Client: I have a nanobody design against the CRISPR-associated endoribonuclease Cas2.

Target sequence: MYLLVSFDLPRDTKFERKMASVYRTRLLELGFSMKQFSLYERYVSDVQKKDKILEILQQEIPDTGSITLYVLPDEVNNSQITILGKEVKVVVRKEPKLIFL

Starting nanobody: QVQLVESGGGLVQAGGSLRLSCAASRYSLSGLHLAWFRRAPGKEREFVAAIRWSSGSTYYADSVKGRFTISRDHAKNTVSLQMNSLRPEDTAVYYCAIAMGSLRGVKESYVVYWGQGTRVTVSA

Modelled complex:
């Protein structure tokens, strides 16, 4: 199963922007990958792993923001579509891979 | 606007005591940790102690357990570090910090704001 984390943290002040940056770093350390700026994804093999990650996210959530966790079956997440604007240079993958050379 | 104002540093003889204080201004600390770090001359900055602001739960580096006590005052938005049985090895600049993440094993990468530091010198 896949975990998608969407977060909404305030960024109006230098302190708030730093908090958002630290939280993103923590998500990466927890094994999430950045899909987009506020959207992070991780594969978990079982429900026990999901429950452990959820417990950590609850303990570490900042009071000034919100976090939404989506728990997706593999087939649902594998059907995701990312649409690129003409000026975007980032490679976005769904299988099969799209390679820009 | 966030400010951390540290005080209480100074010169003390080995075996003596000092109390460091850190005042945080005009920000909710709910959901955050207040921590003390220190940097000895020629060394990397290291974790000393942390307190989760909301619960009062604490965590200490092994080198200071039983000698140092971290505490907080909700009314004054302050955190304190009581340092007893001081040793020359405790000589360092002590930094107050606001941090996120787990209370256990607070890392510098989890620090969102640093104080200016206060010097503690422990003479033999």
């Amino acid at each position: 199963m896949y975990l998608l984390v969407s977060f909404d943290l305030p960024r109006d002040t230098k302190f708030e922007r730093k908090m958002a940056s630290v939280y993103r770093t923590r998500l990466l350390e927890l094994g999430f990958s950045m899909k987009q700026f506020s959207l992070y994804e991780r594969y978990v093999s079982d429900v026990q792993k999901k429950d452990k990650i959820l417990e950590i996210l609850q303990q570490e959530i900042p009071d000034t923001g919100s976090i939404t966790l989506y728990v997706l079956p593999d087939e649902v997440n594998n059907s995701q579509i990312t649409i690129l604007g003409k000026e975007v240079k980032v490679v976005v993958r769904k299988e099969p891979k799209l390679i820009f050379l | 606007q966030v400010q951390l104002v540290e005080s209480g540093g100074g010169l003390v003889q080995a075996g003596g005591s000092l109390r460091l204080s850190c005042a945080a201004s005009r920000y909710s600390l709910s959901g955050l940790h207040l921590a003390w770090f220190r940097r000895a001359p020629g060394k990397e900055r290291e974790f000393v102690a942390a307190i989760r602001w909301s619960s009062g739960s604490t965590y200490y580096a092994d080198s200071v357990k039983g000698r140092f006590t971290i505490s907080r005052d909700h009314a004054k938005n302050t955190v304190s570090l009581q340092m007893n049985s001081l040793r020359p090895e405790d000589t360092a600049v002590y930094y107050c910090a606001i941090a996120m993440g787990s209370l256990r094993g607070v890392k510098e990468s989890y620090v969102v704001y640093w104080g200016q530091g206060t010097r503690v010198t422990v003479s033999a």

How does it sit on the target?

Consultant: All structures here are computed, and every verdict on binding comes from a predicted interface score, not a measurement. Numbering runs sequentially along each chain, with no antibody scheme.

The binder covers a largely helical surface. Its V2, Y27, I98 and Y113 gather around target F15, while its V112 lies against F15, K18, M19 and V22. In CDR3, M100 rests on target M19, V22, Y23 and P62, and Y110 leans on V22, R26 and E29, hydrogen bonding to the last two. Three more hydrogen bonds join binder S30 to target D63, binder R52 to the Q59 backbone, and the binder's S102 backbone to E60.

Client: Call the best design so far the template. What does the replacement S30G do to it?

Consultant: It is predicted to be harmless but no real help, so the template stays. Losing the serine hydroxyl removes a CDR1 hydrogen bond to target D63. Binder S28 picks up a bond to D63 and R52 settles against target Q59, which may compensate.

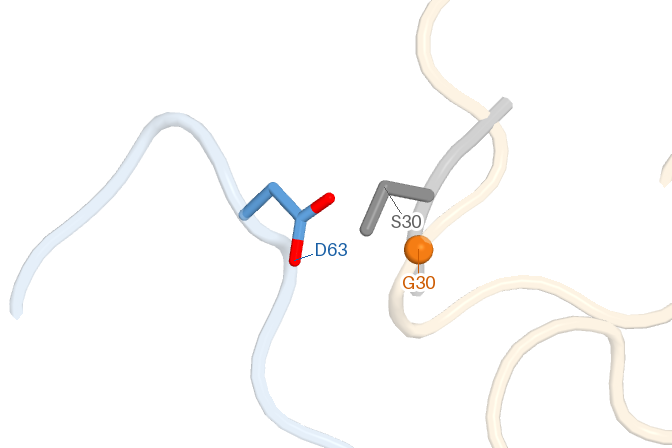
S30G beside target D63, with the old side chain gray, the new one orange and target residues blue. The close-ups each come from a single predicted structure, whose polar contacts are dashed; some don't hold up in repeat predictions, and the text doesn't count them.

Client: What about S102N with Y110D?

Consultant: That pair is a predicted loss. In the template, these CDR3 residues hydrogen bond to target E60, R26 and E29, and the tyrosine also covers V22. The mutant cannot be placed reliably, so its contacts are unknown and neither replacement can be singled out.

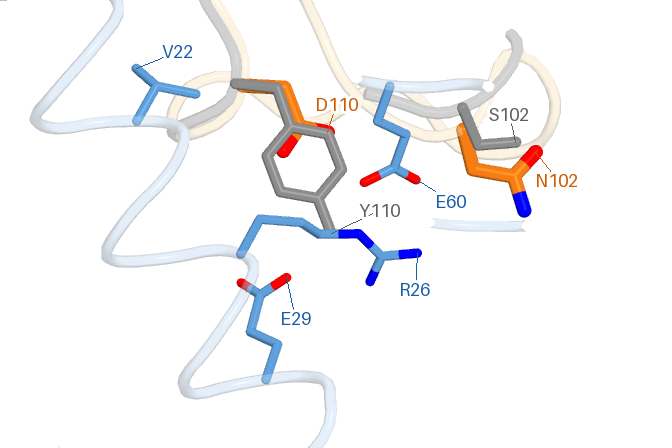
Y110D and S102N with target V22, R26, E29 and E60.

Client: And S30T, I98Y, M100V and Y110F together?

Consultant: They are computed to be strongly unfavorable, with no dependable binding geometry. Valine has less reach than the methionine that spans target M19 to P62, and phenylalanine lacks the tyrosine's hydrogen-bonding hydroxyl. Either could matter, as could the changes beside target D63 and F15.

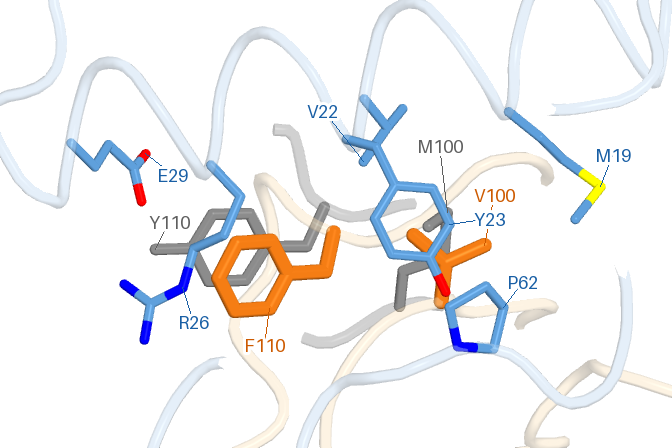
Y110F and M100V with target M19, V22, Y23, R26, E29 and P62.

Client: How does M100L fare with S102N?

Consultant: This mutant is inferior by the score. Leucine keeps position 100 hydrophobic, but it is branched and less flexible than methionine, and might fit differently against target Y23 and P62. Its placement is too uncertain to confirm that, or to show whether the bond to target E60 survives.

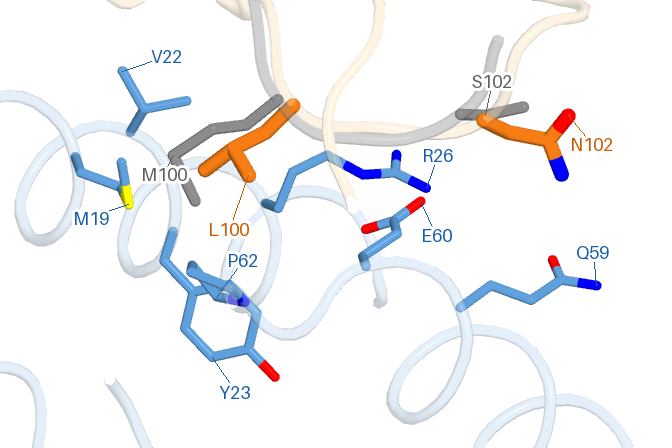
M100L and S102N with target M19, V22, Y23, R26, E60 and P62.

Client: Suppose the replacements are I98F, M100Q, G101A and S109R.

Consultant: The result is a large predicted loss. A polar glutamine may suit the hydrophobic surroundings of M100 poorly, while the other three add bulk near target F15, E60 and E29. Without a trustworthy model of the complex, the cause stays open.

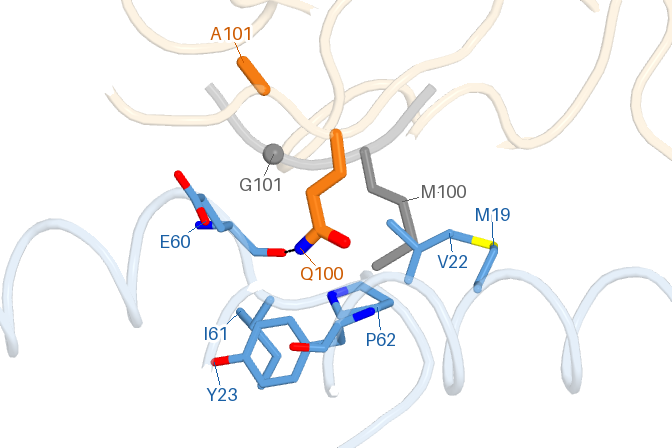
M100Q and G101A with target M19, V22, Y23, E60, I61 and P62.

Client: What happens with S30G plus S55T?

Consultant: This is a predicted gain, and both replacements enter the template. G30 now bonds to target D63 backbone to backbone, perhaps aided by glycine's flexibility. S30G alone is neutral, which points to a contribution from S55T. However, neither serine nor threonine at that CDR2 position steadily touches the target, so its effect may be indirect.

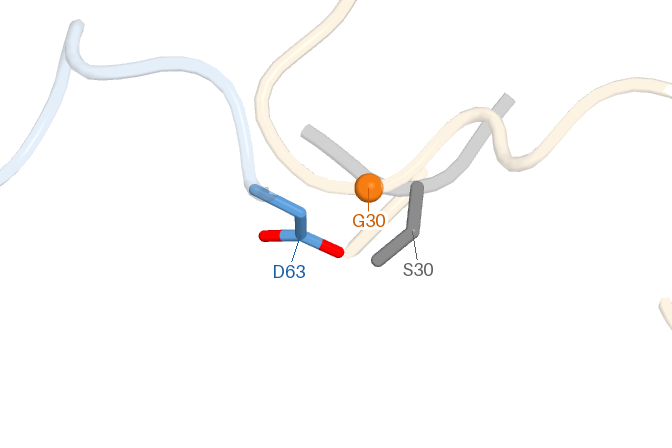
S30G with target D63.

Client: On this template, what do M100L and S102N give?

Consultant: They are expected to reduce affinity sharply. The pair alters both the methionine lying on the target's hydrophobic patch and the serine whose backbone bonds to target E60. No reliable arrangement emerges to show what takes the place of those contacts.

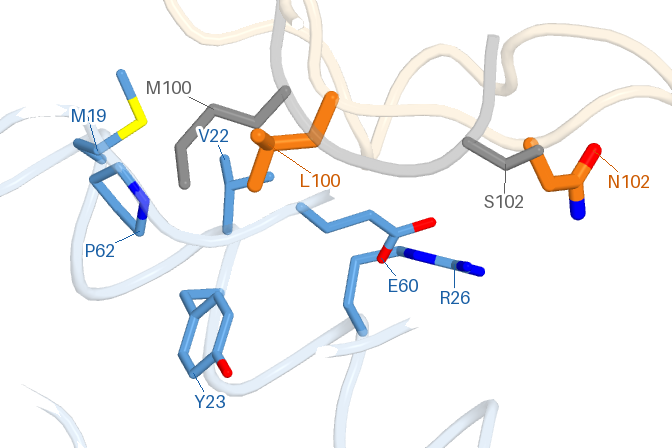
M100L and S102N beside target M19, V22, Y23, R26, E60 and P62.

Client: And M100L by itself?

Consultant: It is predicted to be harmful, though less so than the pair, which suggests that S102N adds to the damage here. The mutant's placement is again uncertain. In this background, methionine may adapt better to target M19, V22, Y23 and P62.

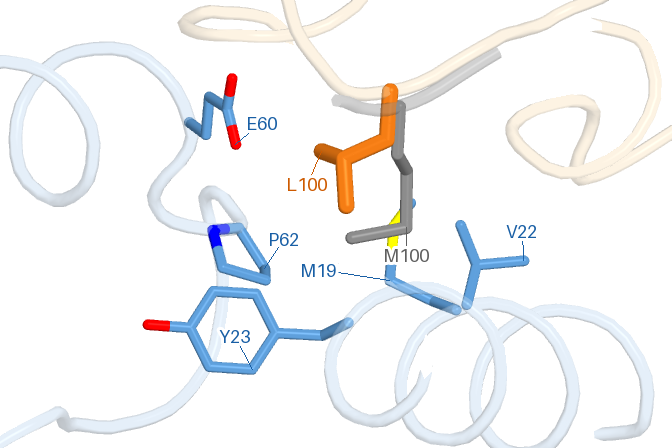
M100L with target M19, V22, Y23, E60 and P62.

Client: What does H33L, in CDR1, do?

Consultant: It brings a large predicted gain and joins the template. Neither histidine nor leucine holds a lasting target contact, but nearby residues gain some: binder Y27 meets target T64, S28 rests against D63, and G31 forms a backbone-to-backbone hydrogen bond with I61. The bond from binder S102 to target E60 disappears. I infer that leucine helps seat CDR1 along the target loop.

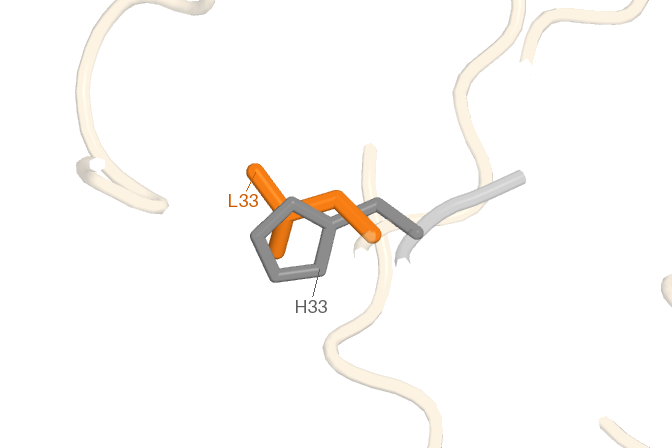
H33L, with no target residue close enough to be drawn.

Client: How about L34I, M100L, S102N and Y110D at once?

Consultant: Together they are computed to be favorable, and all four are carried forward. L100 keeps target V22, Y23 and P62, trading M19 for R26. I34 has no stable target contact, and N102, like the serine, only grazes R26 and E60. D110 gives up the tyrosine's contacts and puts a negative charge near target E29. The binder also loses the G31 bond to I61 and the I98 contact with F15.

These contacts do not explain the gain. Three of the replacements appear in earlier losing mutants, so H33L or L34I may change how they are accommodated.

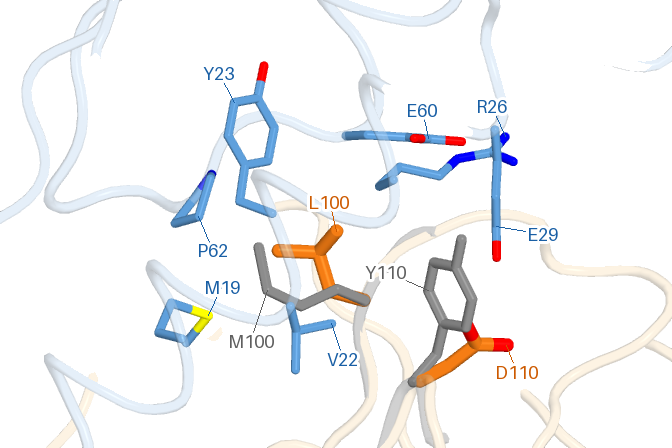
M100L and Y110D with target M19, V22, Y23, R26, E29, E60 and P62.

Client: What is the prediction for S28Y with R52T?

Consultant: That mutant is far inferior by the score. In the template, S28 hydrogen bonds to target D63 and R52 lies along Q59. Tyrosine might crowd the first site and threonine fall short of the second, but there is no credible geometry to check.

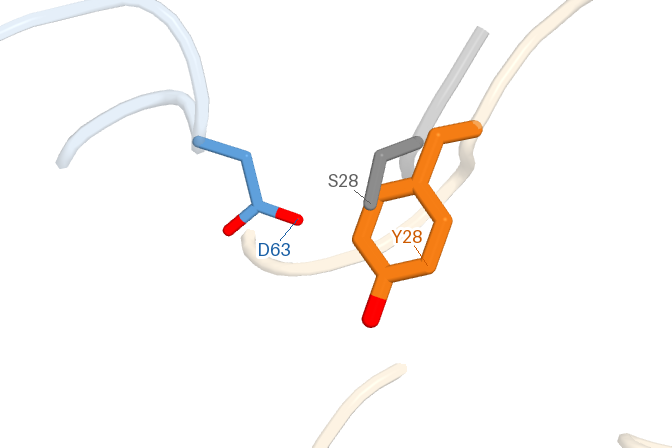
S28Y near target D63, with the mutant laid onto the template's pose.

Client: And the single replacement N102Y?

Consultant: Affinity is expected to fall steeply. Both asparagine and tyrosine make only glancing contact with target R26 and E60, so the contacts offer no explanation.

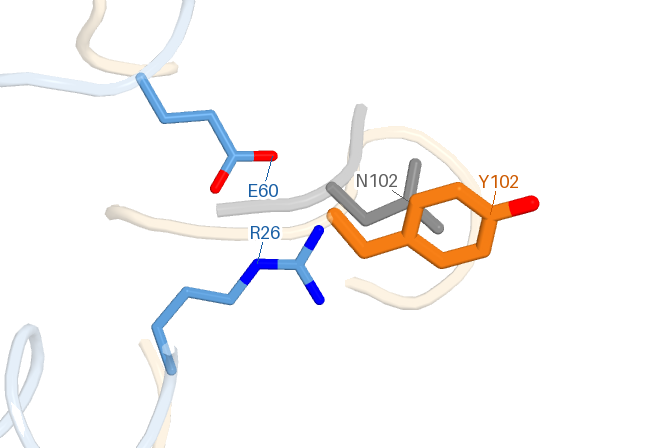
N102Y with target R26 and E60.

Client: What about going back to serine, N102S?

Consultant: The reversion is predicted to be very harmful, although serine skims the same two target residues. Since a larger and a smaller side chain both lose, bulk alone is not the answer. Asparagine may support the shape of CDR3 in this particular template.

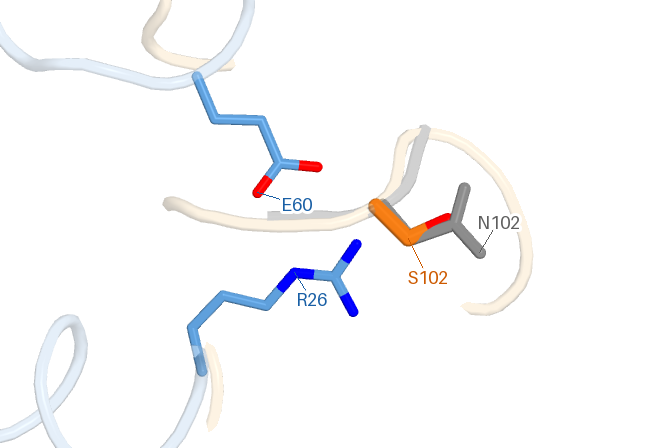
N102S with target R26 and E60.

Client: How do L100F and D110Y fare?

Consultant: They amount to a large predicted loss. F100 touches target M19 in place of R26, Y110 regains hydrogen bonds to R26 and E29, and binder I98 returns to F15. Meanwhile, G30 loses its backbone bond to target D63. Possibly this CDR3 arrangement comes at the expense of CDR1, though the two replacements cannot be separated.

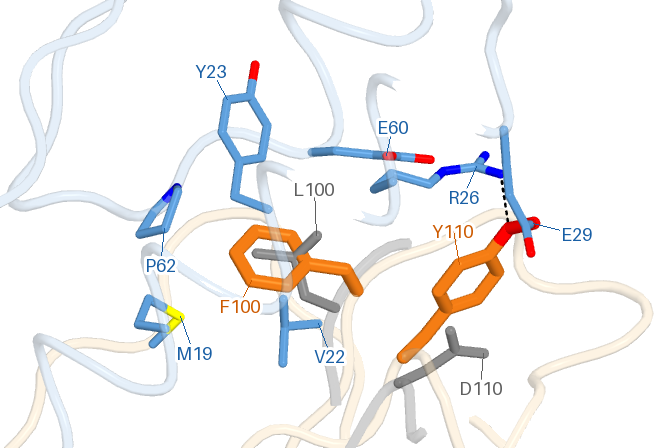
L100F and D110Y with target M19, V22, Y23, R26, E29, E60 and P62.

Client: Consider L29K, G30N, L32I and L100W.

Consultant: That set is computed to be highly unfavorable. It alters the glycine that bonds to target D63, its neighbor, and two leucines that flank target P62. Tryptophan may be too bulky, or CDR1 may change shape, but the modelled complex is too uncertain to say.

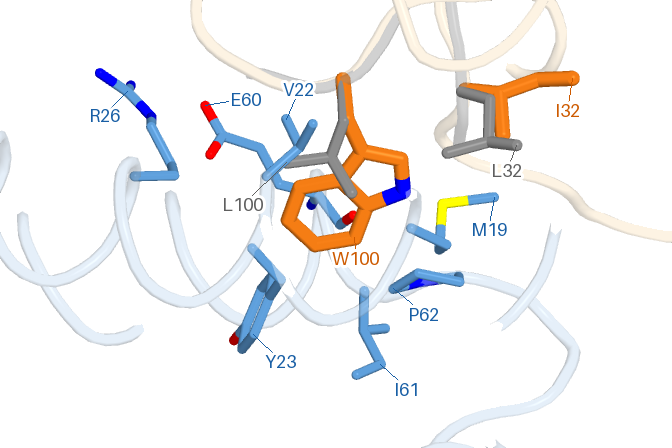
L100W and L32I laid onto the template's pose, with target M19, V22, Y23, R26 and P62.

Client: What does G101A do alone?

Consultant: It is expected to reduce affinity greatly. G101 only brushes target R26 and E60, yet one added methyl group leaves the mutant without a convincing placement. CDR3 may need a tight space or backbone angles that suit glycine.

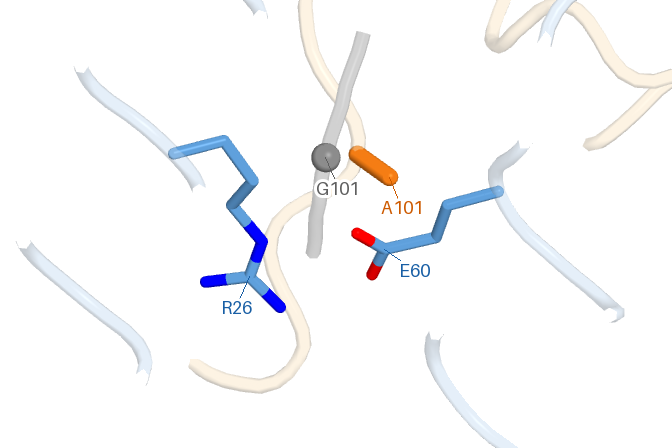
G101A laid onto the template's pose, with target R26 and E60.

Client: And G30S, W53G, N102S and D110Y?

Consultant: By the score, this mutant is much inferior. CDR3 recovers hydrogen bonds to target E60, R26 and E29, along with the I98 contact to F15, and position 53 has no steady contact either way. In CDR1, however, positions 28 and 30 lose their bonds to target D63, and Y27 loses its bond to T64 and its contact with M19. A weaker CDR1 hold is a plausible cause, though N102S alone is already very costly.

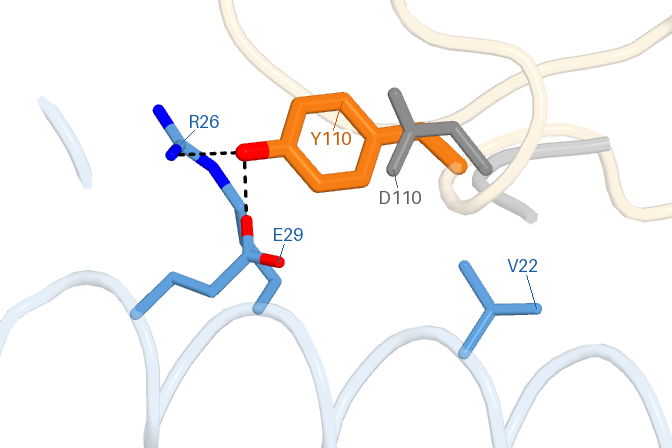
D110Y with target V22, R26 and E29.

Client: What about G101Y, V111A, V112Y and Y113R?

Consultant: They are predicted to be severely harmful, and the new contacts cannot be assigned with confidence. V111 is peripheral, but V112 nestles among target F15, K18, M19 and V22, and Y113 lies against F15. Extra bulk and charge could spoil that fit, and replacing G101 could also contribute.

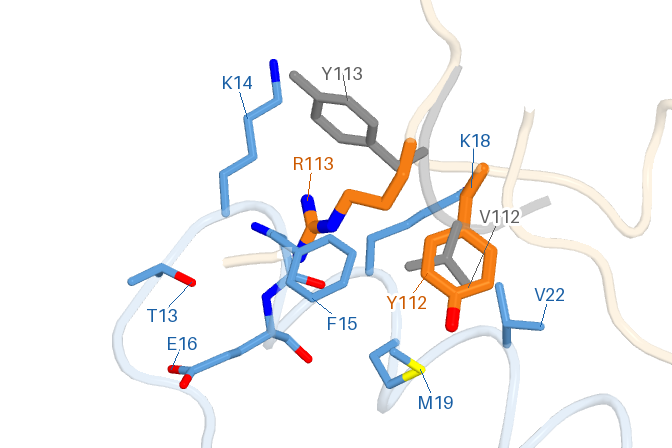
V112Y and Y113R laid onto the template's pose, with target residues including F15, K18, M19 and V22.

Client: Which design comes out best overall?

Consultant: The template carrying S30G, H33L, L34I, S55T, M100L, S102N and Y110D. It is far superior to the start by the score, and its interface is confidently predicted.

Its sequence: QVQLVESGGGLVQAGGSLRLSCAASRYSLGGLLIAWFRRAPGKEREFVAAIRWSTGSTYYADSVKGRFTISRDHAKNTVSLQMNSLRPEDTAVYYCAIALGNLRGVKESDVVYWGQGTRVTVSA

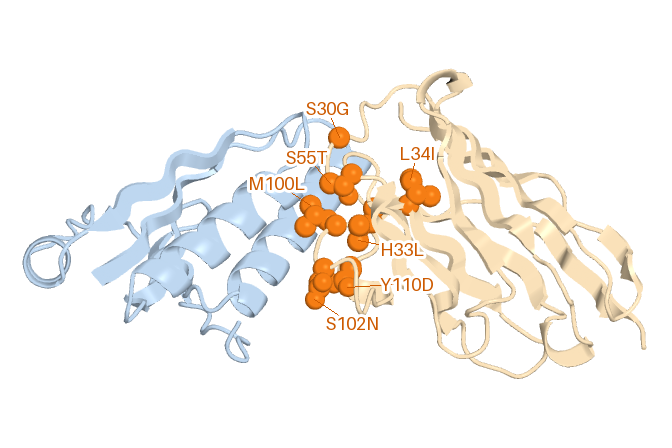
The whole final complex, with the target pale blue, the binder pale orange and side chains that differ from the start as orange spheres.

Client: So what does this target want from a binder?

Consultant: The predictions favor hydrophobic cover for its helical face. Binder V2, Y27 and Y113 surround target F15, a compact V112 fits beside them, and L32 and L100 together cover M19, V22, Y23 and P62. At the edges, the long R52 side chain reaches target Q59, and K107 forms a salt bridge with E29.

They also favor CDR1 held close to the target loop, with Y27 hydrogen bonding to T64, and a small polar S28 and the G30 backbone bonding to D63. Leucine at binder position 33 appears to support this indirectly. In CDR3, G101 and N102 are preferred despite their slight contact, but L100, N102 and D110 come out ahead only alongside L33 and I34, so they may not transfer to other backgrounds.

The predictions argue against enlarging G101 and, less firmly because the replacements come in groups, against bulky aromatics at binder positions 28, 100 and 112. They also disfavor mutants that recover CDR3 hydrogen bonds to target R26 and E29 while giving up CDR1 bonds to D63.